A binder for this site on the ChsH2 rubredoxin-like zinc ribbon domain-containing protein from Nitrososphaerota faces a mixed chemical problem. The surface combines aliphatic and aromatic side chains with hydroxyls, charges and backbone groups, spread over strands, loops and a little helix. Covering the nonpolar parts also takes water away from their polar neighbours, which then need other partners.

The target sequence, possibly one domain of the protein, is: MRKFYDFIRRGEFRVAVCKNCGKKIWPPSEFCCDCFFATSLEKIETTGTLIECTTSHIYDSEDLYGVVDMQGIKLIGSVSGNTVPGTKVRMVECGIRESGCLFYHFDTCIRQSSC

The starting design is a 70-residue minibinder: QSKSALIRIILALALQNHGHPVNPAIPFPDPEEDEEEGVEEIRRIFSNYSKEFQEELIRVYRKAVRLANQ

All structures and binding outcomes here are computed, and none has been measured.

At the start, the binder's first helix lays Ile9, Ala12 and Leu13 against the target's strands, while its Arg8 forms a salt bridge with target Glu52. The following binder loop sets Pro21 beside target Trp26 and Pro24 beside target Val67 and Ile76. Each step mutates the template, meaning the best design so far, and is compared with it. Residues belong to the binder unless marked as the target's.

The first step, L6H, N17Q, K63A and L67E, leaves the binder's predicted hold on the target tighter. In the first helix, Leu6 has no lasting contact, whereas His6 hydrogen bonds to target Thr54 and touches target Ser56. Gln17 keeps the asparagine's contact with target Cys101 and also reaches target Tyr59. The third helix joins the interface: Ala63 meets target Ile58, and Glu67 hydrogen bonds to the target's Ser56 and His57 backbone. Giving these polar groups partners plausibly helps, though no single mutation can be credited. All four enter the template.

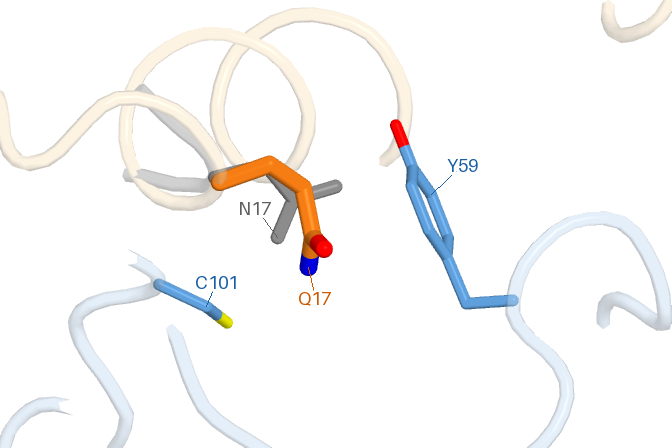
N17Q beside target Tyr59 and Cys101, with the old side chain gray, the new one orange and target residues blue. Throughout, dashed lines are the polar contacts of just the one model drawn; a bond that most other predictions lack is treated as absent in the text.

Given A63L and E67Q, the binder is predicted to bind the target less readily. Both third-helix positions now only graze target Ile58, and Gln67 lacks the glutamate's hydrogen bonds to the target's Ser56 and His57. The neutral amide may be a poorer acceptor here, or the leucine may fit awkwardly against this loop. The template stays.

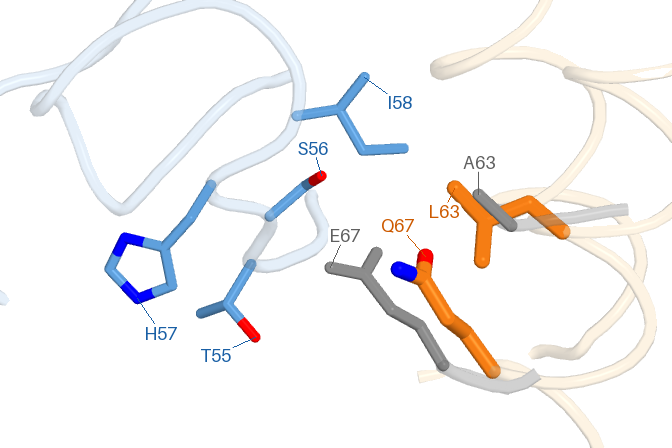
E67Q and A63L beside the target's Thr55, Ser56, His57 and Ile58.

If the binder undergoes I9H and I10W, its complex is expected to form less readily. Ile9 nestles among the target's Glu52, Cys53, Thr54, Tyr65, Val67 and Ile76, but the more polar His9 only brushes that glutamate. The binder adopts a different pose, in which Trp10 takes over much of this patch and hydrogen bonds to target Glu52. The indole apparently does not make up for the original arrangement, and neither mutation is kept.

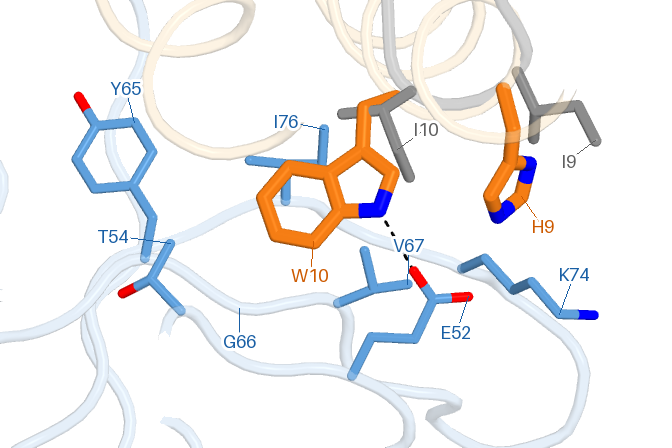
I10W and I9H near target Glu52, Tyr65, Val67 and Ile76, with the old binder laid onto the new pose.

With I10N and L13D in place, the modelled binder underperforms the template by a wide margin. Leu13 lies against the target's Tyr59, Tyr65 and Ile76; Asp13 keeps only Tyr65 of these and turns toward target Ser56 and Ile58. Asn10 trades the isoleucine's contacts for a hydrogen bond to the target's His57 backbone. A carboxylate is costly to strip of water in nonpolar surroundings, which probably contributes to the loss. Both are dropped.

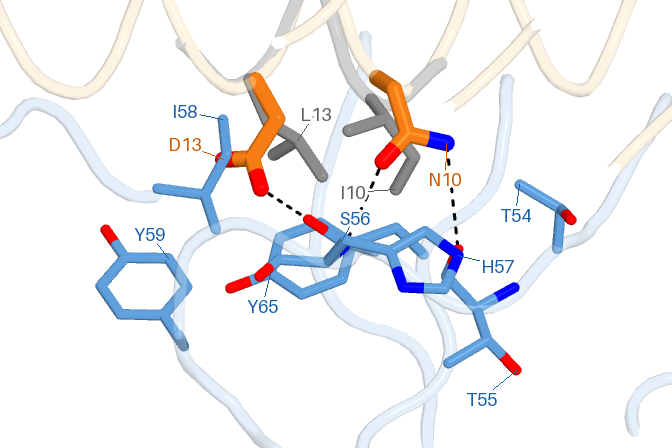
I10N and L13D with the target's Ser56, His57, Ile58, Tyr59 and Tyr65.

If Q17L and N23M are engineered into the binder, the target is predicted to find it a looser partner. Leu17 touches target Tyr59 and Cys101 as the glutamine does, and adds a backbone hydrogen bond with target Leu102. In the loop, Met23 loses the asparagine's faint contact with target Trp26 and Pro27. These modest differences do not clearly explain the decline, and the template stands.

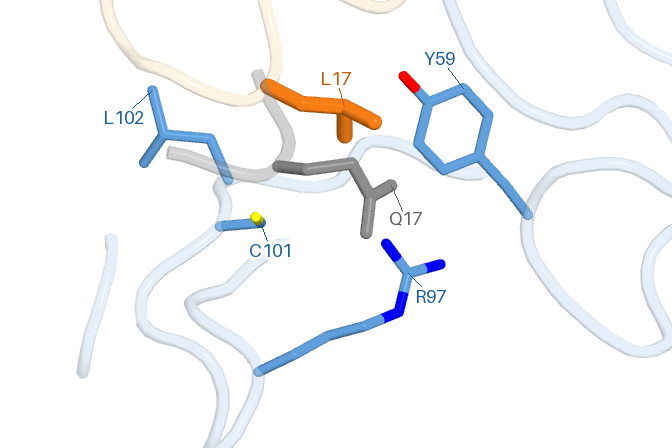
Q17L among the target's Tyr59, Arg97, Cys101 and Leu102.

The binder bearing H20F and F53V is computed to stick to the target better than the template. Phe20, in the loop, only skims target Tyr5 and Leu102, just as the histidine does, and position 53 in the third helix makes no stable target contact before or after. The contacts leave the gain unexplained, though an effect on the binder's own fold is possible. Both mutations are carried forward.

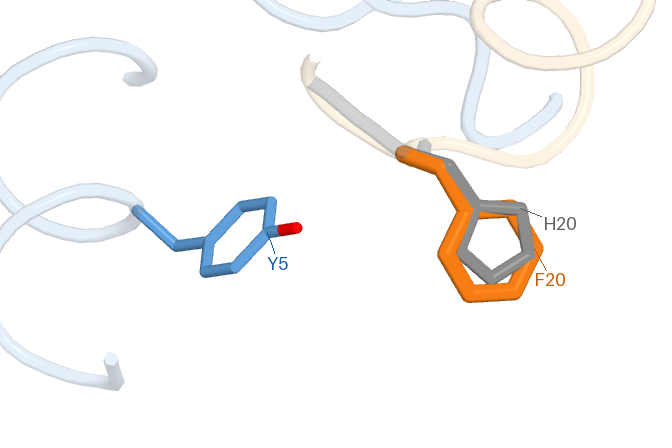
H20F next to target Tyr5.

P24Q with V60L leaves the predicted hold looser than the template's. The Pro24 ring rests on the target's Val67, Lys74 and Ile76, and Gln24 gives up that seat. Leu60, in the third helix, reaches target Tyr59 more fully than the valine does. Uncovering the largely nonpolar patch beneath the proline seems the likelier cost, and the pair is set aside.

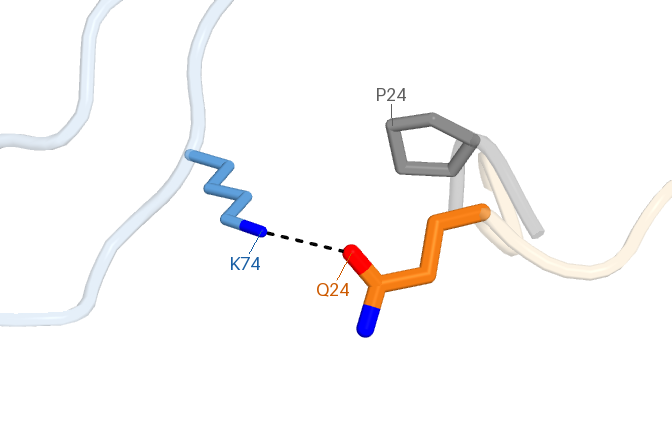
P24Q near target Lys74, with the old binder superimposed on the new pose.

Carrying Q1F and A63F, the binder is expected to bind as before. Phe1 reaches target Cys53 and Thr54, where the template's glutamine has no settled contact, and Phe63 adds target His57 to the alanine's contact with target Ile58. There is evidently room for rings at these positions, but the added contact brings no net benefit, so the template is unchanged.

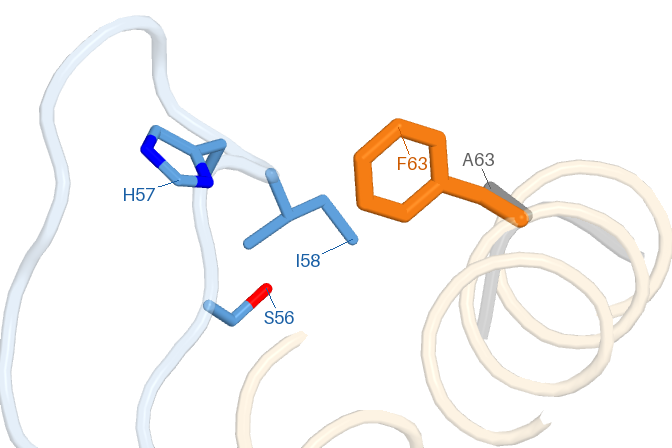
A63F beside the target's Ser56, His57 and Ile58.

If the binder undergoes Q16H and V22Y, the complex is predicted to form about as readily. His16 gives up the glutamine's hydrogen bond to the target's Ile76 backbone, but lies against target Ile76, Leu102 and Tyr104 and bonds to that leucine's backbone. Tyr22 exchanges the valine's backbone hydrogen bond to target Trp26 for contact with target Val67, Lys74 and Ile76. Gains and losses may cancel, and neither mutation is adopted.

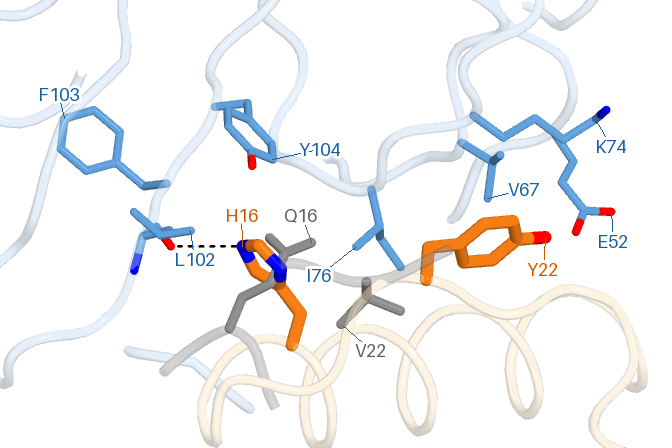
Q16H and V22Y with the target's Val67, Lys74, Ile76, Leu102 and Tyr104.

With H6S and Q16V in place, the binder is computed to underperform the template. Ser6 preserves the hydrogen bond to target Thr54 but no longer touches target Ser56. Val16 gains nonpolar contact with target Ile76, Leu102 and Tyr104 while losing the glutamine's hydrogen bonds. Nearby, Gly19 and Val22 lose their bonds to target Gly100 and Trp26 respectively, suggesting a less well seated loop. The template is retained.

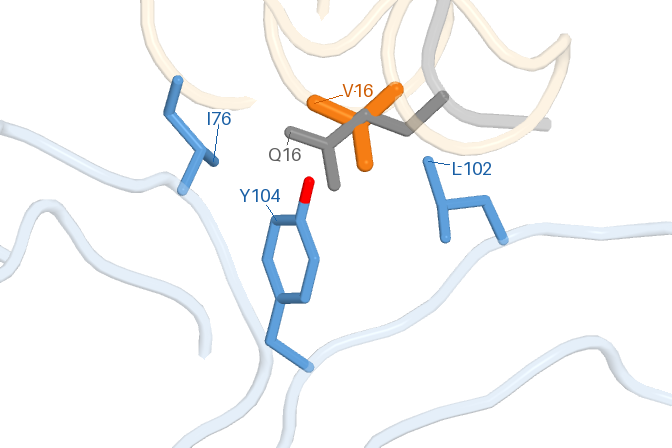
Q16V against target Ile76, Leu102 and Tyr104.

Once H6L, N23D, P29I and E35V are built in, the target is expected to find the binder a looser partner. Leu6 still touches target Thr54 but cannot hydrogen bond through its side chain, and Asp23 loses the asparagine's contact with target Pro27. Positions 29 and 35 stay out of the interface. The result fits a useful role for His6, although the other mutations could share the blame. None is kept.

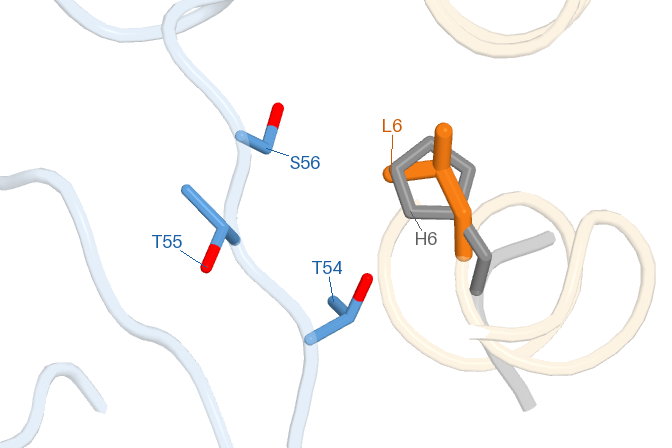
H6L beside the target's Thr54, Thr55 and Ser56.

The binder bearing G19L and N23A is predicted to stick far worse than the template. The Gly19 backbone hydrogen bonds to target Tyr5 and Gly100, whereas Leu19 makes no lasting contact, and Ala23 lets go of target Pro27. Glycine permits tight turns and close backbone approaches, which a side chain here probably obstructs. Both mutations are discarded.

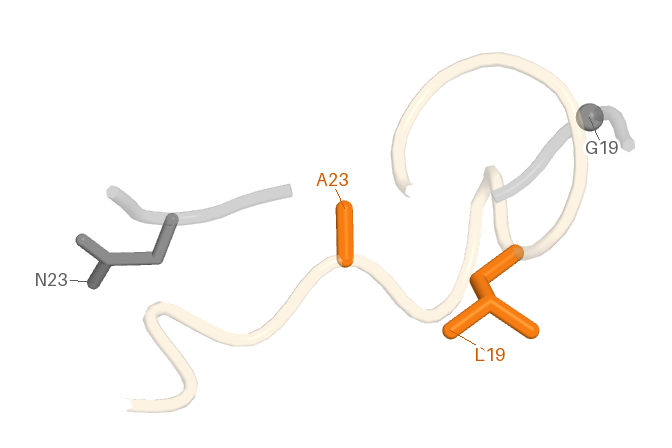
G19L and N23A, with the old binder laid onto the new pose and no target residue close enough to draw.

Together, L13E, N23I, A63E and E67L leave the computed hold far looser. No reliable pose emerges, so the new contacts cannot be described. Judging from the template, the step puts charges where Leu13 meets target Tyr59, Tyr65 and Ile76 and where Ala63 meets target Ile58, and it removes the hydrogen-bonding carboxylate of Glu67. Any of these could matter, as could the loss of Asn23. The template stays.

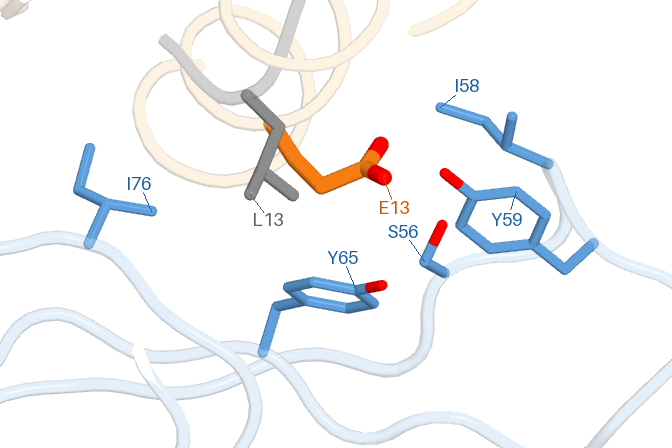
L13E with the target's Ser56, Ile58, Tyr59, Tyr65 and Ile76.

Given L13I and F20H, the modelled binder binds much as before. Ile13 keeps the leucine's partners, target Tyr59, Tyr65 and Ile76, and adds target Gly77, suggesting that either aliphatic shape suits this spot. His20 is as marginal to the interface as the phenylalanine. Either Phe20 matters little or Ile13 offsets its removal; the template keeps Leu13 and Phe20.

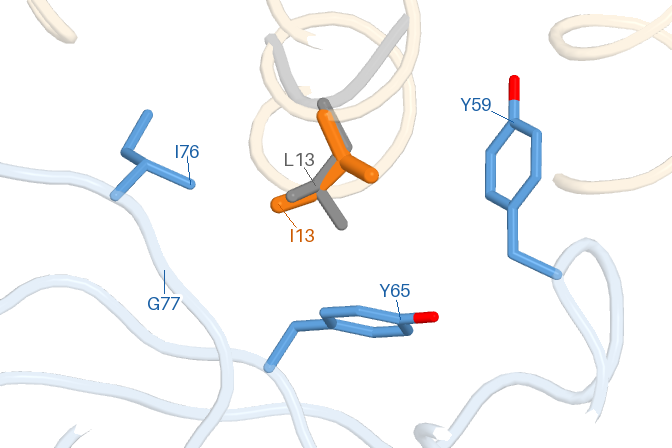
L13I among target Tyr59, Tyr65, Ile76 and Gly77.

If the binder undergoes I10R, H18F, P21D and P24K, the complex is expected to form less readily. Pro21 fits against the target's Trp26, Pro27, Pro28 and Leu102, of which Asp21 retains only Pro27. Lys24 and Phe18 make no steady contact, Arg10 moves to target Ile58, and the pose shifts. Replacing rigid, nonpolar prolines with charged residues plausibly unseats the loop. Nothing is carried forward.

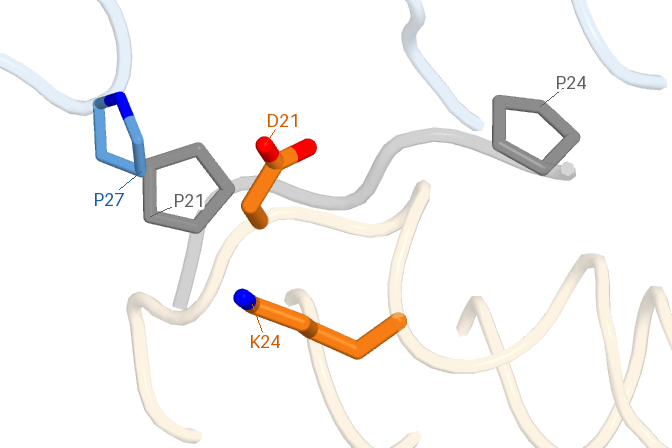
P21D and P24K with target Pro27, the old binder overlaid on the new pose.

With H18N and E33V in place, the binder is predicted to outperform the template. Asn18, at the end of the first helix, only grazes target Gly100, like the histidine, and loop position 33 remains off the interface. Pro24 gains contact with target Leu75, but the contacts offer no clear cause. The backbone hydrogen bonds from Ile10 and Ala14 to target Tyr59 disappear, so they seem dispensable. Both mutations join the template.

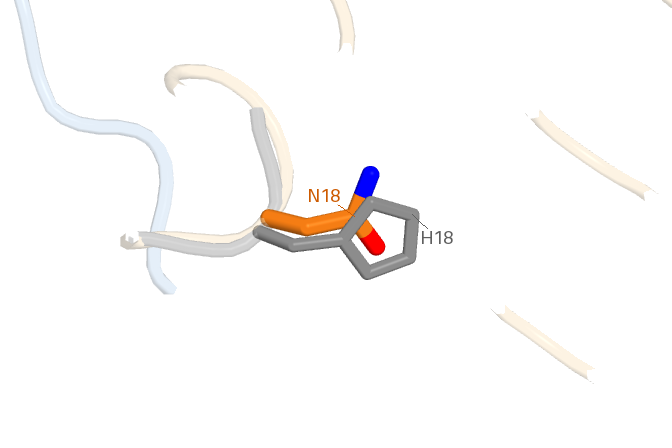
H18N, with no target residue near enough to be drawn.

If I9L and F20L are introduced, the target is predicted to find the binder a far looser partner. Leu9 keeps most of the isoleucine's neighbours but loses target Ile76, as does Ala12. Leu20 loses the phenylalanine's slight contacts, and Gly19 no longer bonds to target Tyr5. The branching of isoleucine may matter to the fit, or Leu20 may disturb the loop; this step cannot separate the two. Neither is kept.

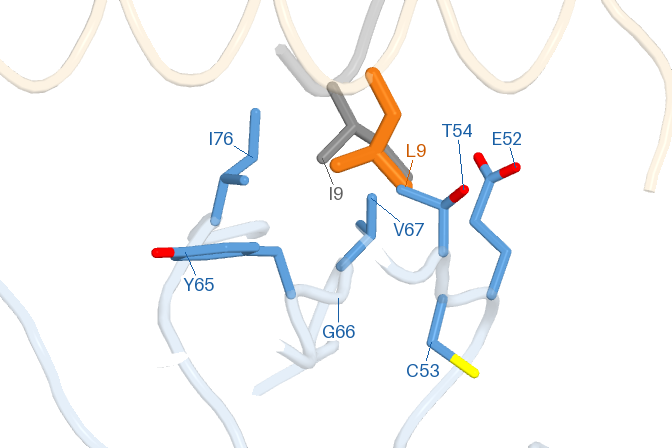
I9L among the target's Glu52, Cys53, Thr54, Tyr65, Val67 and Ile76.

The binder bearing A12K, Q17E, V22I and V60I is computed to stick far worse than the template, which stands. Glu17 gains a salt bridge with target Arg97, but Lys12 brings a long, charged side chain against target Ile76, and Ile9 loses target Val67 and Ile76. Ile22 trades the backbone bond to target Trp26 for contact with target Ile76, while position 60 remains peripheral. Crowding by the lysine is one plausible cause.

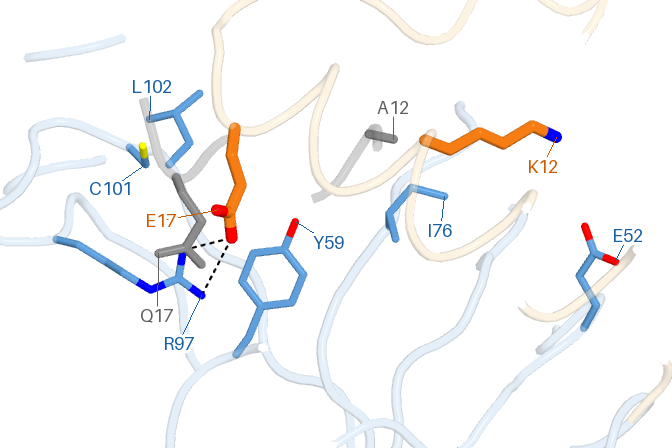
Q17E and A12K with target Glu52, Tyr59, Ile76, Arg97 and Cys101.

L13S with G19D leaves the predicted hold far looser. The small, polar Ser13 scarcely reaches target Tyr65 and Ile76 and loses target Tyr59. Asp19 forfeits the glycine's hydrogen bonds to target Tyr5 and Gly100, and the backbone bonds of Gln16 and Val22 go too. Helix and loop both appear to lose their footing, and the mutations are dropped.

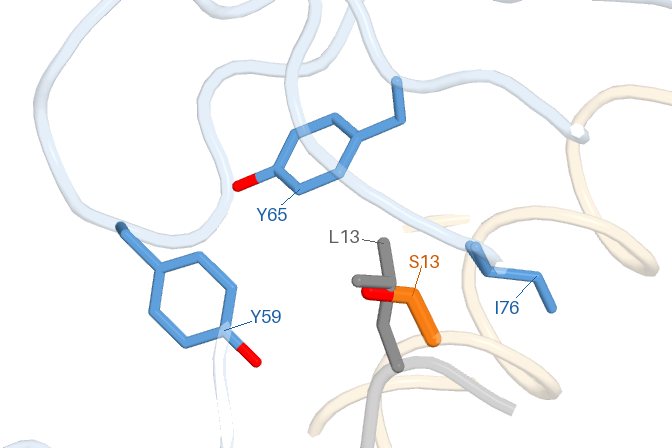
L13S facing target Tyr59, Tyr65 and Ile76.

The best design overall carries L6H, N17Q, H18N, H20F, E33V, F53V, K63A and L67E. It has a confidently modelled interface and is predicted to bind far better than the start.

Its sequence is: QSKSAHIRIILALALQQNGFPVNPAIPFPDPEVDEEEGVEEIRRIFSNYSKEVQEELIRVYRAAVREANQ

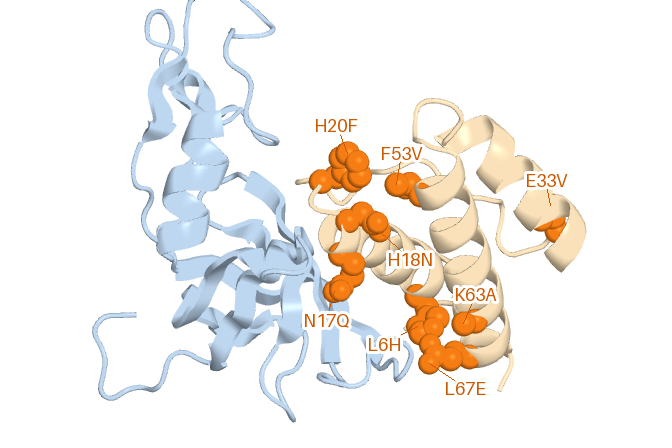
The whole final complex, with the target pale blue, the binder pale orange and side chains that differ from the start as orange spheres.

The predictions favor a first helix that presents an aliphatic face to the target's Tyr65, Val67 and Ile76 patch: isoleucine at 9, a small alanine at 12, and leucine or isoleucine at 13. Around it they favor polar partners, with His6 at target Thr54, Arg8 at target Glu52, glutamine or histidine at 16 bonding to the target's backbone, and Gln17 beside target Tyr59 and Cys101. In the loop they favor Gly19 for its backbone hydrogen bonds and prolines at 21 and 24 for nonpolar contact. On the third helix they favor Glu67 at the target's Ser56 and His57, with alanine sufficient at 63.

They disfavor polar or charged residues at 13, any of the side chains tried at 19, polar replacements for the interface prolines, and lysine at 12. Even conservative changes at 9 and 67 call for caution, as does replacing Asn23, and an added ring or salt bridge does not guarantee a predicted gain. Because every step combines mutations, these preferences are inferences, and some of the improvement comes with changes that hardly touch the target.